# Fitting a minibinder between the strands of an ABC transporter-like protein

An exposed β-strand poses two chemical problems at once: its backbone needs hydrogen-bond partners, and its side chains need neighbours of suitable size and polarity. This site, on an ABC transporter-like protein from Mycobacteriales, presented several strands, with nonpolar patches lying close to charged residues.

Target sequence: MAFQRDVLFPWMTVADNIDFALAARRSAKSQRRAKIHELLDLVGLRDEVARQRPGELSGGMRQRVSIARVLAGEPTVMLMDEPFAALDALTRLRMQDLLIDLWTRLNRTIVFVTHDIDEAIRLGDTVSVLRDGKIADQITNPLSRPRPADSLADQPGYSEIRKSLHHQLGIDHAVH

Starting minibinder: DLRARLARRVSSPSYAFVRPIADSVVSQAGDGRIYVLVMEPGSEADRVLVRLVFLLIEERLRRR

Modelled complex:
């Protein structure tokens, strides 16, 4: 399973939500508890979180659980559709840090959908611009890695790619 | 039913351009790239496009 929509089952604990994906893969029941712990640690959550329900979590914690559930499926490609859109700015940056860390460690291919131009520049190796139901452009990101959020705008190539994305998305800042 | 309708749209000439993106992702699934699709908020046409891309990727991965 490669699709990720962050609807956790609100009547299940965090552990049960993750175990749902492990059970679907027919993982041995005796090994699932250890795997759940491993996955929570991987996404930076303490063991105590396993017993909580989604309603008890912050938005950032819920997203970390959602990522853990996707990872439990061991996908070849992670498909992520605006996974951070509902988060405040600081939490969004921290989730981007987590995603880059996981990507680096696991060498997973990711398809990531966003409205946020800086998120696209920070995360993407290639950036495809969708407009009017078409692919308006595909850009190879000129920024090298790492791309720390606090210095993103100072990196070579940033102004060019940001200007290009801004223009192609039709985000008009009227020039009088 | 929804899946079948989306699959029919991917086959149409109007959406033939989605196939190269999905093929690139699937053919290089082991290379660890991040492919970003960026769009403006509120575009239903782009939402459909995203769903078609995801559907085609899932279909191609299932066949392997």
């Amino acid at each position: 399973m490669a699709f990720q929509r962050d609807v956790l089952f609100p009547w299940m604990t965090v552990a049960d939500n993750i175990d749902f994906a492990l059970a679907a893969r027919r993982s041995a029941k005796s090994q699932r508890r250890a795997k759940i712990h491993e996955l929570l640690d991987l996404v930076g959550l303490r063991d105590e979180v396993a017993r909580q329900r989604p309603g008890e979590l912050s938005g950032g914690m819920r997203q970390r659980v959602s990522i853990a559930r996707v990872l439990a499926g061991e996908p070849t490609v992670m498909l992520m559709d605006e996974p951070f859109a509902a988060l405040d700015a600081l939490t969004r940056l921290r989730m981007q840090d987590l995603l880059i860390d996981l990507w680096t460690r696991l060498n997973r291919t990711i398809v990531f959908v966003t409205h946020d131009i800086d998120e696209a520049i920070r995360l993407g190796d290639t950036v495809s611009v969708l407009r009017d139901g078409k692919i308006a452009d595909q850009i190879t990101n000129p920024l090298s890695r790492p791309r720390p959020a606090d210095s993103l705008a100072d990196q070579p190539g940033y102004s060019e790619i940001r200007k290009s994305l801004h223009h192609q998305l039709g985000i008009d800042h009227a020039v009088h | 039913d929804l899946r079948a309708r989306l699959a029919r749209r991917v086959s149409s000439p109007s959406y033939a351009f989605v196939r190269p993106i999905a093929d690139s992702v699937v053919s290089q699934a082991g290379d660890g790239r991040i492919y970003v699709l960026v769009m403006e908020p509120g575009s239903e046409a782009d939402r459909v496009l995203v769903r078609l891309v995801f559907l085609l990727i899932e279909e191609r991965l299932r066949r392997r």

The binder laid its strand, residues 33 to 39, between two target strands, with helix 2 and helix 3 covering the surface alongside. Residues numbered above 64 are the target's, and lower numbers are the binder's unless stated otherwise. All structures and binding outcomes here came from computation, and none was measured. Each variant was built on the running best and compared with it.

## Helix 3 and the central strand

Changing V to N at position 50 and E to Y at position 58 was predicted to impair binding greatly. V50 had rested on the target's V113. Asparagine kept that contact and hydrogen-bonded to D81, while Y58 largely lost hold of L79. The new bond may not have repaid the cost of burying a polar amide.

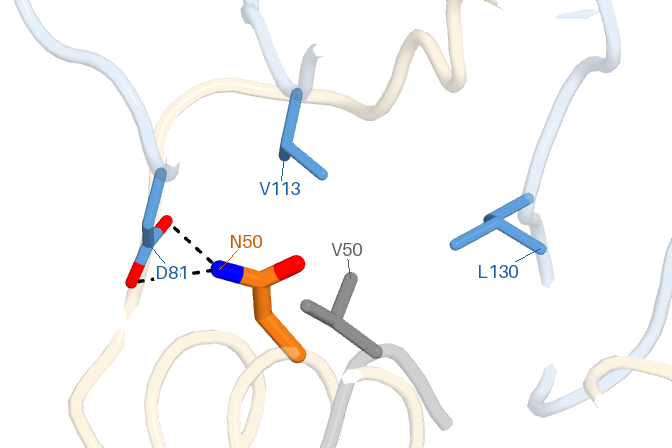
V to N at position 50 near the target's D81, V113 and L130, with the old side chain gray, the new one orange and target residues blue. These views use one predicted model apiece and draw its polar contacts as dashes; the text follows the consensus of the predictions, so the two can differ.

With Y to R at position 35 and V to M at position 38, predicted binding was about the same. Arginine gave up the tyrosine's packing on T109 and V111, while methionine shifted toward the target's D116, I117 and L169. Both strand positions kept their backbone pairing, which may explain the tolerance.

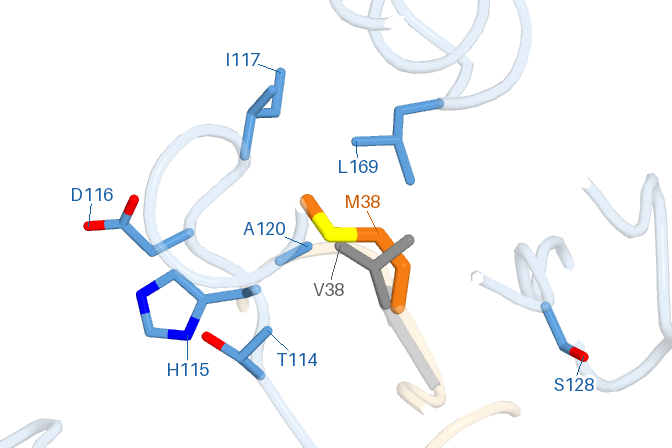
V to M at position 38, with target residues H115, D116, I117 and L169.

Predicted binding weakened with A to V at position 29 and F to L at position 54. At the end of helix 2, valine reached the target's V77 but lost the backbone hydrogen bond to T109. Leucine kept most of the phenylalanine's contacts, missing only M80.

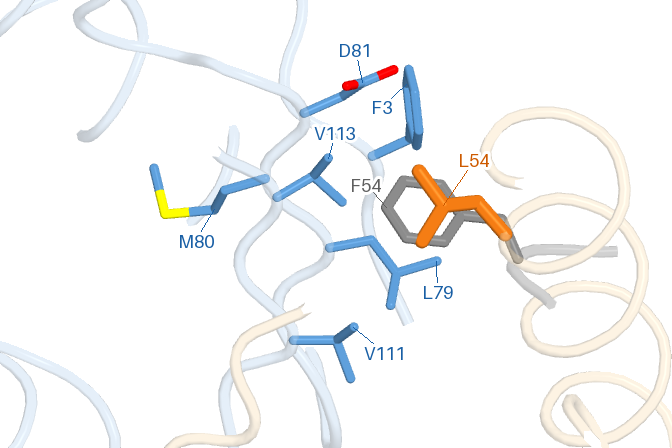
F to L at position 54, with the target's F3, L79, M80 and D81.

A variant with I to D at position 34 and M to V at position 39 was predicted to impair binding. I34 had nestled among the target's W103, I110 and L123. Aspartate gained a salt bridge to R145 but sat near the like-charged D125, and neighbouring backbone bonds disappeared. V39 kept the methionine's contacts, so charge in a greasy pocket seemed the likelier cause.

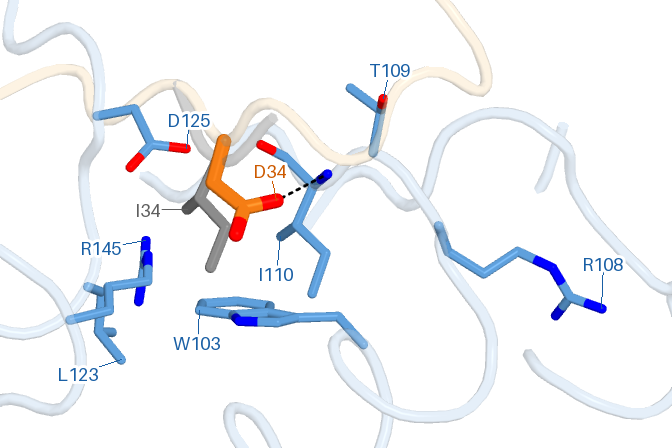
I to D at position 34, among target residues W103, I110, L123, D125 and R145.

Combining V to H at position 50 with L to F at position 61 made predicted binding much weaker. F61 met the target's T76 and V77 just as leucine had. Histidine hydrogen-bonded to D81, but R47 lost its salt bridge to that residue. Again, a polar replacement for V50 accompanied a large loss.

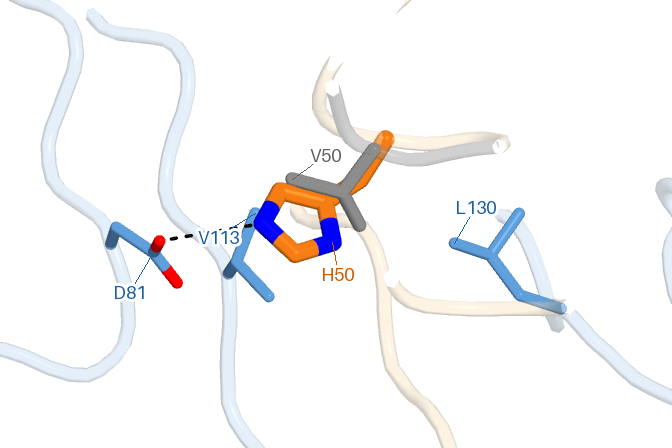
V to H at position 50, beside the target's D81, V113 and L130.

## The helix ends and the strand's exit

A to M at position 29 and D to W at position 46 left predicted binding essentially unchanged. Methionine traded the backbone bond to T109 for packing on T109 and V111. Tryptophan abandoned the aspartate's hydrogen bonds to the target backbone from R131 to G133, so those bonds were either dispensable or offset.

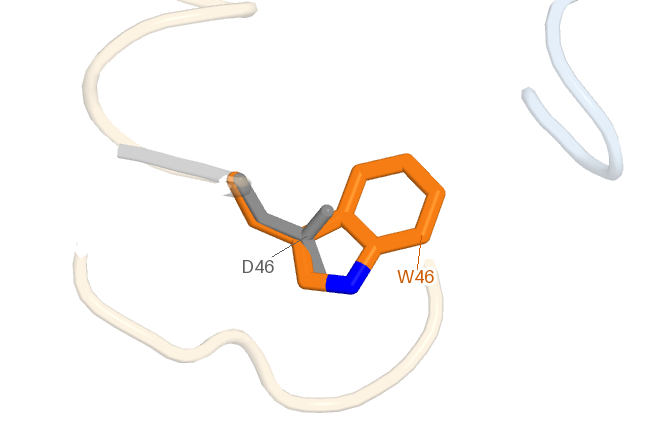
D to W at position 46, with the old binder laid onto the new pose and no target residue near enough to draw.

G to D at position 30, together with M to A at position 39, was predicted to improve binding. D30 only grazed N107, to which glycine had hydrogen-bonded. Alanine shed the methionine's packing on V113 and L130 but stayed paired with T114, and neighbouring E40 reached the target's R131 and D132. A smaller side chain may have eased the strand's exit, though neither change was tried alone. Both were carried forward in the new running best.

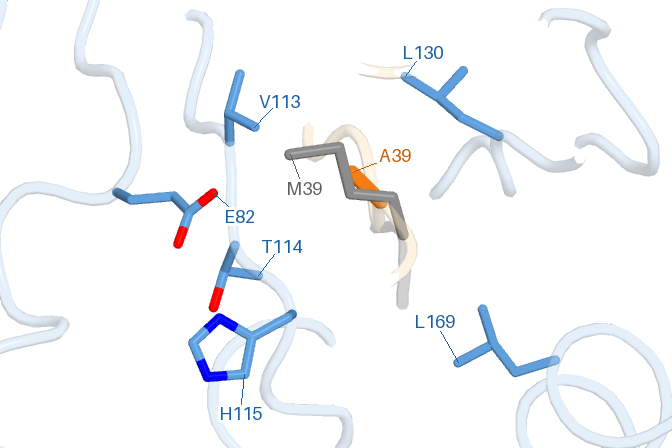
M to A at position 39, with target residues V113, T114, H115 and L130.

Changing A to P at position 29 and Y to K at position 35 weakened predicted binding. Proline kept the bond to the target's T109 and touched T76, but its rigid ring may have strained the helix end. Lysine lost the tyrosine's packing, although arginine had done so without a net penalty.

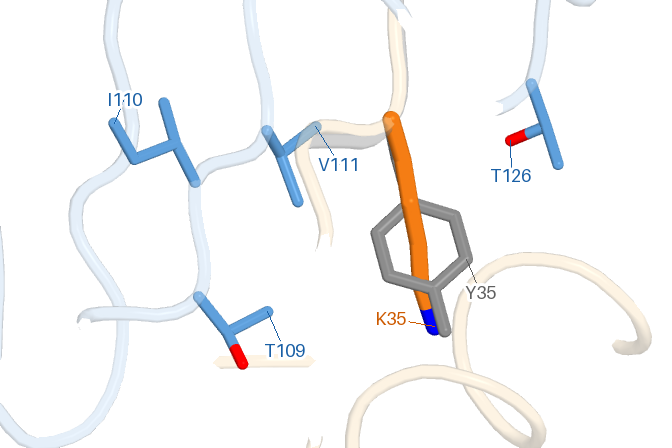
Y to K at position 35, near the target's T109, I110, V111 and T126.

Predicted binding held roughly steady with D to R at position 31 and L to A at position 49. Position 31 hardly met the target with either charge. In helix 3, alanine kept contact with G133 but lost L130 and K134, suggesting that the leucine's reach was not essential.

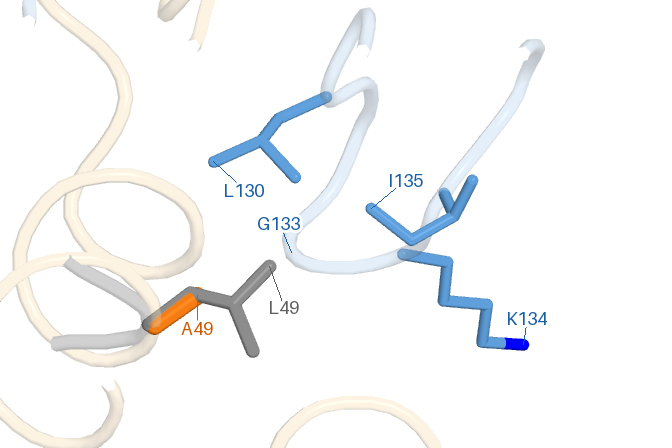
L to A at position 49, beside target residues L130, G133 and K134.

Two threonines, P to T at position 41 and A to T at position 45, were predicted to impair binding. The loop proline had leaned on the target's H115, which threonine scarcely reached, and E40 lost its contacts with R131 and D132. Position 45 stayed peripheral. Proline may have helped shape the turn out of the strand.

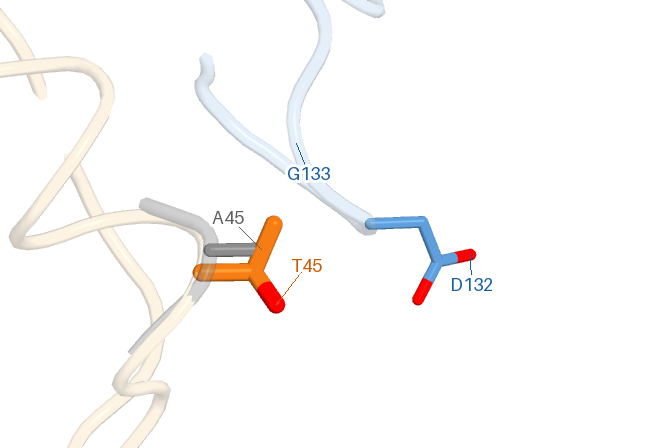
A to T at position 45, next to the target's D132 and G133.

## The surface around V111 and V113

Predicted binding was weaker with L to E at position 37 and L to I at position 49. L37 had covered the target's V111 and V113, whereas glutamate kept only the backbone pairing. I49 lost just K134, a loss already tolerated with alanine, pointing toward a poor match between carboxylate and valines.

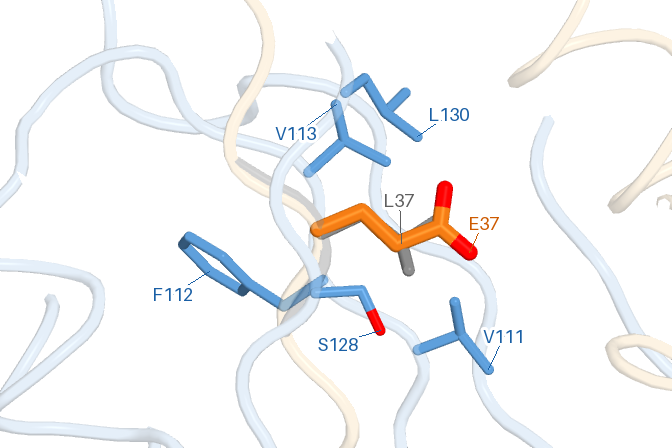
L to E at position 37, with target residues V111, F112 and V113.

F to L at position 17 and F to K at position 54 produced little change in predicted binding. In helix 2, leucine drew away from the target's K134. Lysine kept L79 but lost M80, D81 and V113. That tolerance cautioned against blaming position 54 for the earlier loss with leucine there.

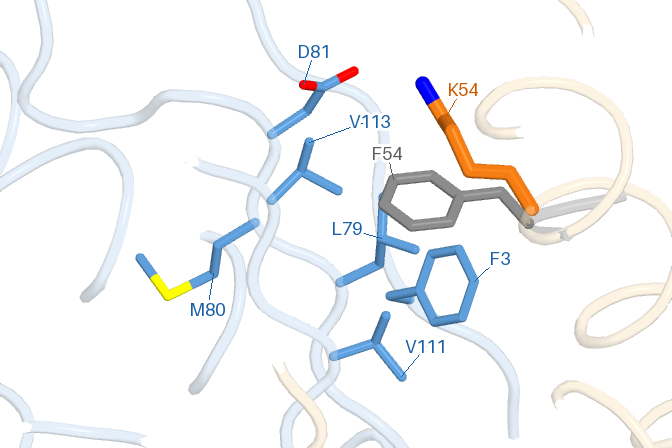
F to K at position 54, near the target's L79, M80, D81 and V113.

The pairing of A to S at position 29 and L to A at position 37 was predicted to impair binding. Serine preserved the bond to the target's T109. A37 touched L130 but no longer covered V111 and V113, and V25 and Y35 also lost V111. As with glutamate, backbone pairing apparently could not replace the leucine's packing.

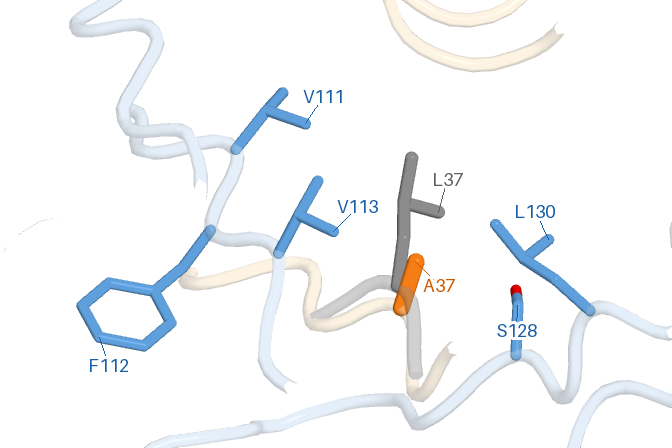
L to A at position 37, with target residues V111, V113 and L130.

## Helix 2 and the turn into the strand

With F to Q at position 17 and P to S at position 20, predicted binding was stronger. Phenylalanine had lain against the target's K134. Glutamine instead packed on I135 and hydrogen-bonded to its backbone, while S14 gained a bond to G133. Position 20 made no lasting contact before or after, but removing proline may have relaxed the helix. The variant became the running best, carrying both changes forward.

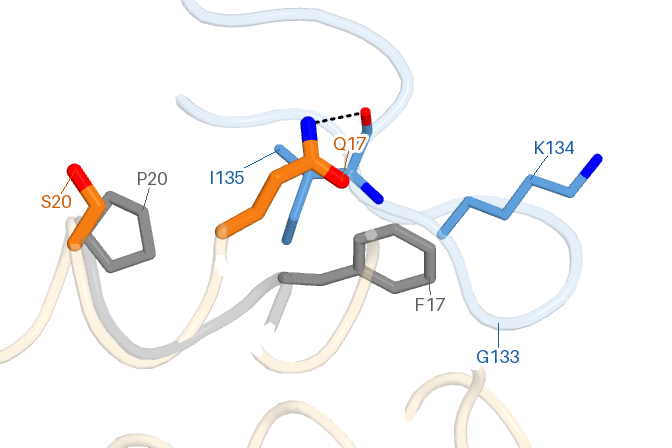
F to Q at position 17 and P to S at position 20, with the target's G133, K134 and I135.

Predicted binding became far weaker with V to W at position 18 and G to K at position 32. Tryptophan added a hydrogen bond to the target's G133, and lysine kept the backbone bonds to W103 and T109 while reaching N107 and R108. These contacts did not explain the loss. The turn may have needed a backbone shape that glycine adopts easily.

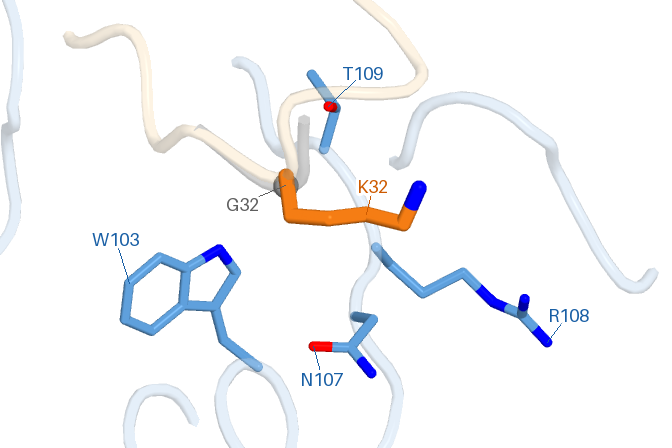
G to K at position 32, among target residues W103, N107, R108 and T109.

Y to M at position 35 with V to H at position 50 was predicted to impair binding severely. Methionine lost the packing on T109 and V111, histidine no longer held V113, and S14 and Q17 lost their bonds to the target. Histidine at position 50 had now failed to suit two different combinations.

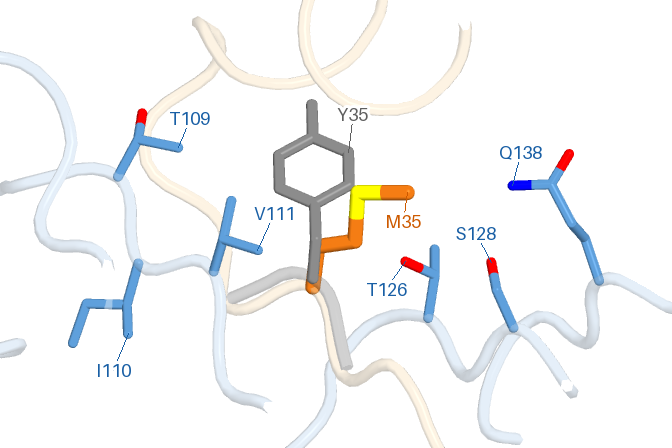
Y to M at position 35, near the target's T109, V111 and T126.

## Charges at the rim and along the strand

D to E at position 31 and R to E at position 47 left predicted binding about level. E31 remained peripheral. Reversing the charge at position 47 removed both the salt bridge to D81 and a likely repulsion from the target's R5, effects that may have cancelled.

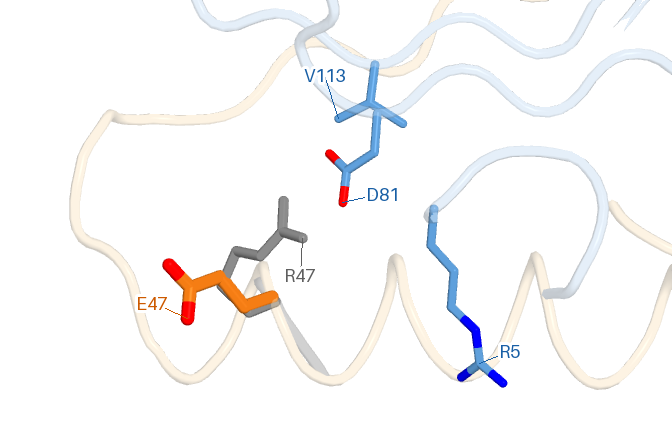
R to E at position 47, with the target's R5, D81 and V113.

A variant carrying G to K at position 32 and V to K at position 36 had much weaker predicted binding. V36 had fitted against the target's A120, L123 and G124. Lysine pushed further in and formed a salt bridge with E119, probably at the cost of burying charge. K32 added a bond to N107, but having accompanied a large loss before, it could also have been responsible.

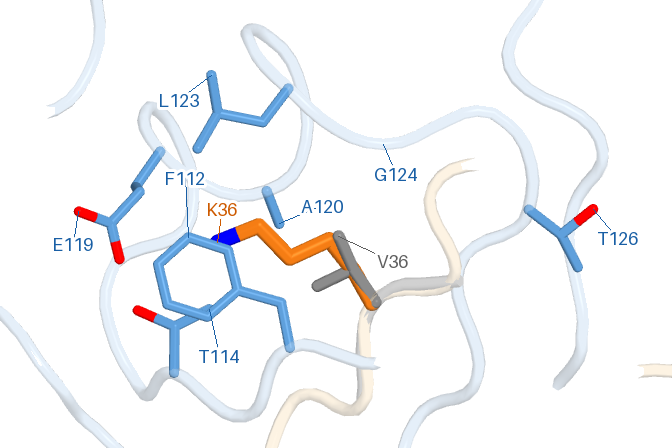
V to K at position 36, among target residues F112, E119, A120 and L123.

V to T at position 38 and D to E at position 46 made no appreciable difference to predicted binding. Threonine lost the valine's contact with L169 but stayed paired with the target's S128 and L130. Glutamate reproduced the aspartate's contacts, including its bonds to the D132 and G133 backbone.

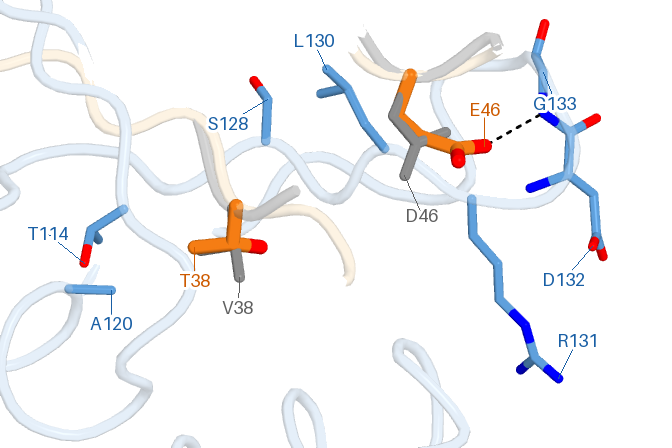
V to T at position 38 and D to E at position 46, with the target's S128, L130, R131, D132 and G133.

## What the site asks of a binder

The best design overall carried F to Q at position 17, P to S at position 20, G to D at position 30 and M to A at position 39. Its modelled interface was confident, and its predicted binding was much stronger than the starting design's.

Final minibinder: DLRARLARRVSSPSYAQVRSIADSVVSQADDGRIYVLVAEPGSEADRVLVRLVFLLIEERLRRR

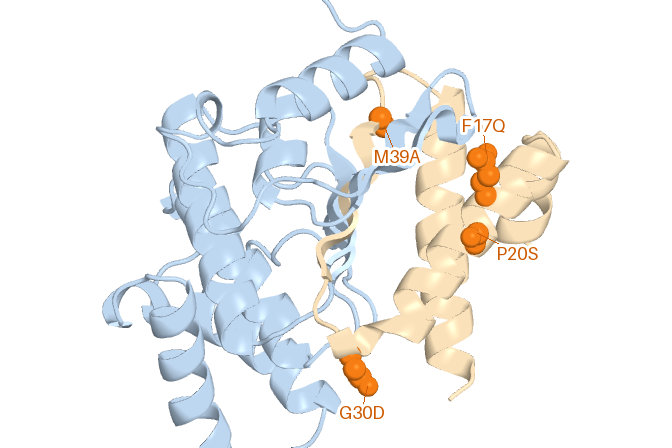
The final complex, with the target pale blue, the binder pale orange and side chains that differ from the start as orange spheres.

Because changes came in pairs, individual preferences remained inferences. The predictions favored a binder strand paired on both edges, with the target's I110 to T114 on one side and D125 to L130 on the other. They favored nonpolar side chains at its core: I34 against W103 and L123, V36 against A120, and L37 and helix residue V50 over V113. Around that core, they favored glycine at 32, proline at 41, alanine at 39 with aspartate at 30, and glutamine at 17 with serine at 20.

Binder positions 31, 38, 46 and 47 appeared tolerant, while 29, 35, 49 and 54 gave mixed results. The predictions argued against charge at 34, 36 or 37, a shortened side chain at 37, polar residues at 50 and lysine at 32, even where such changes brought a new hydrogen bond or salt bridge.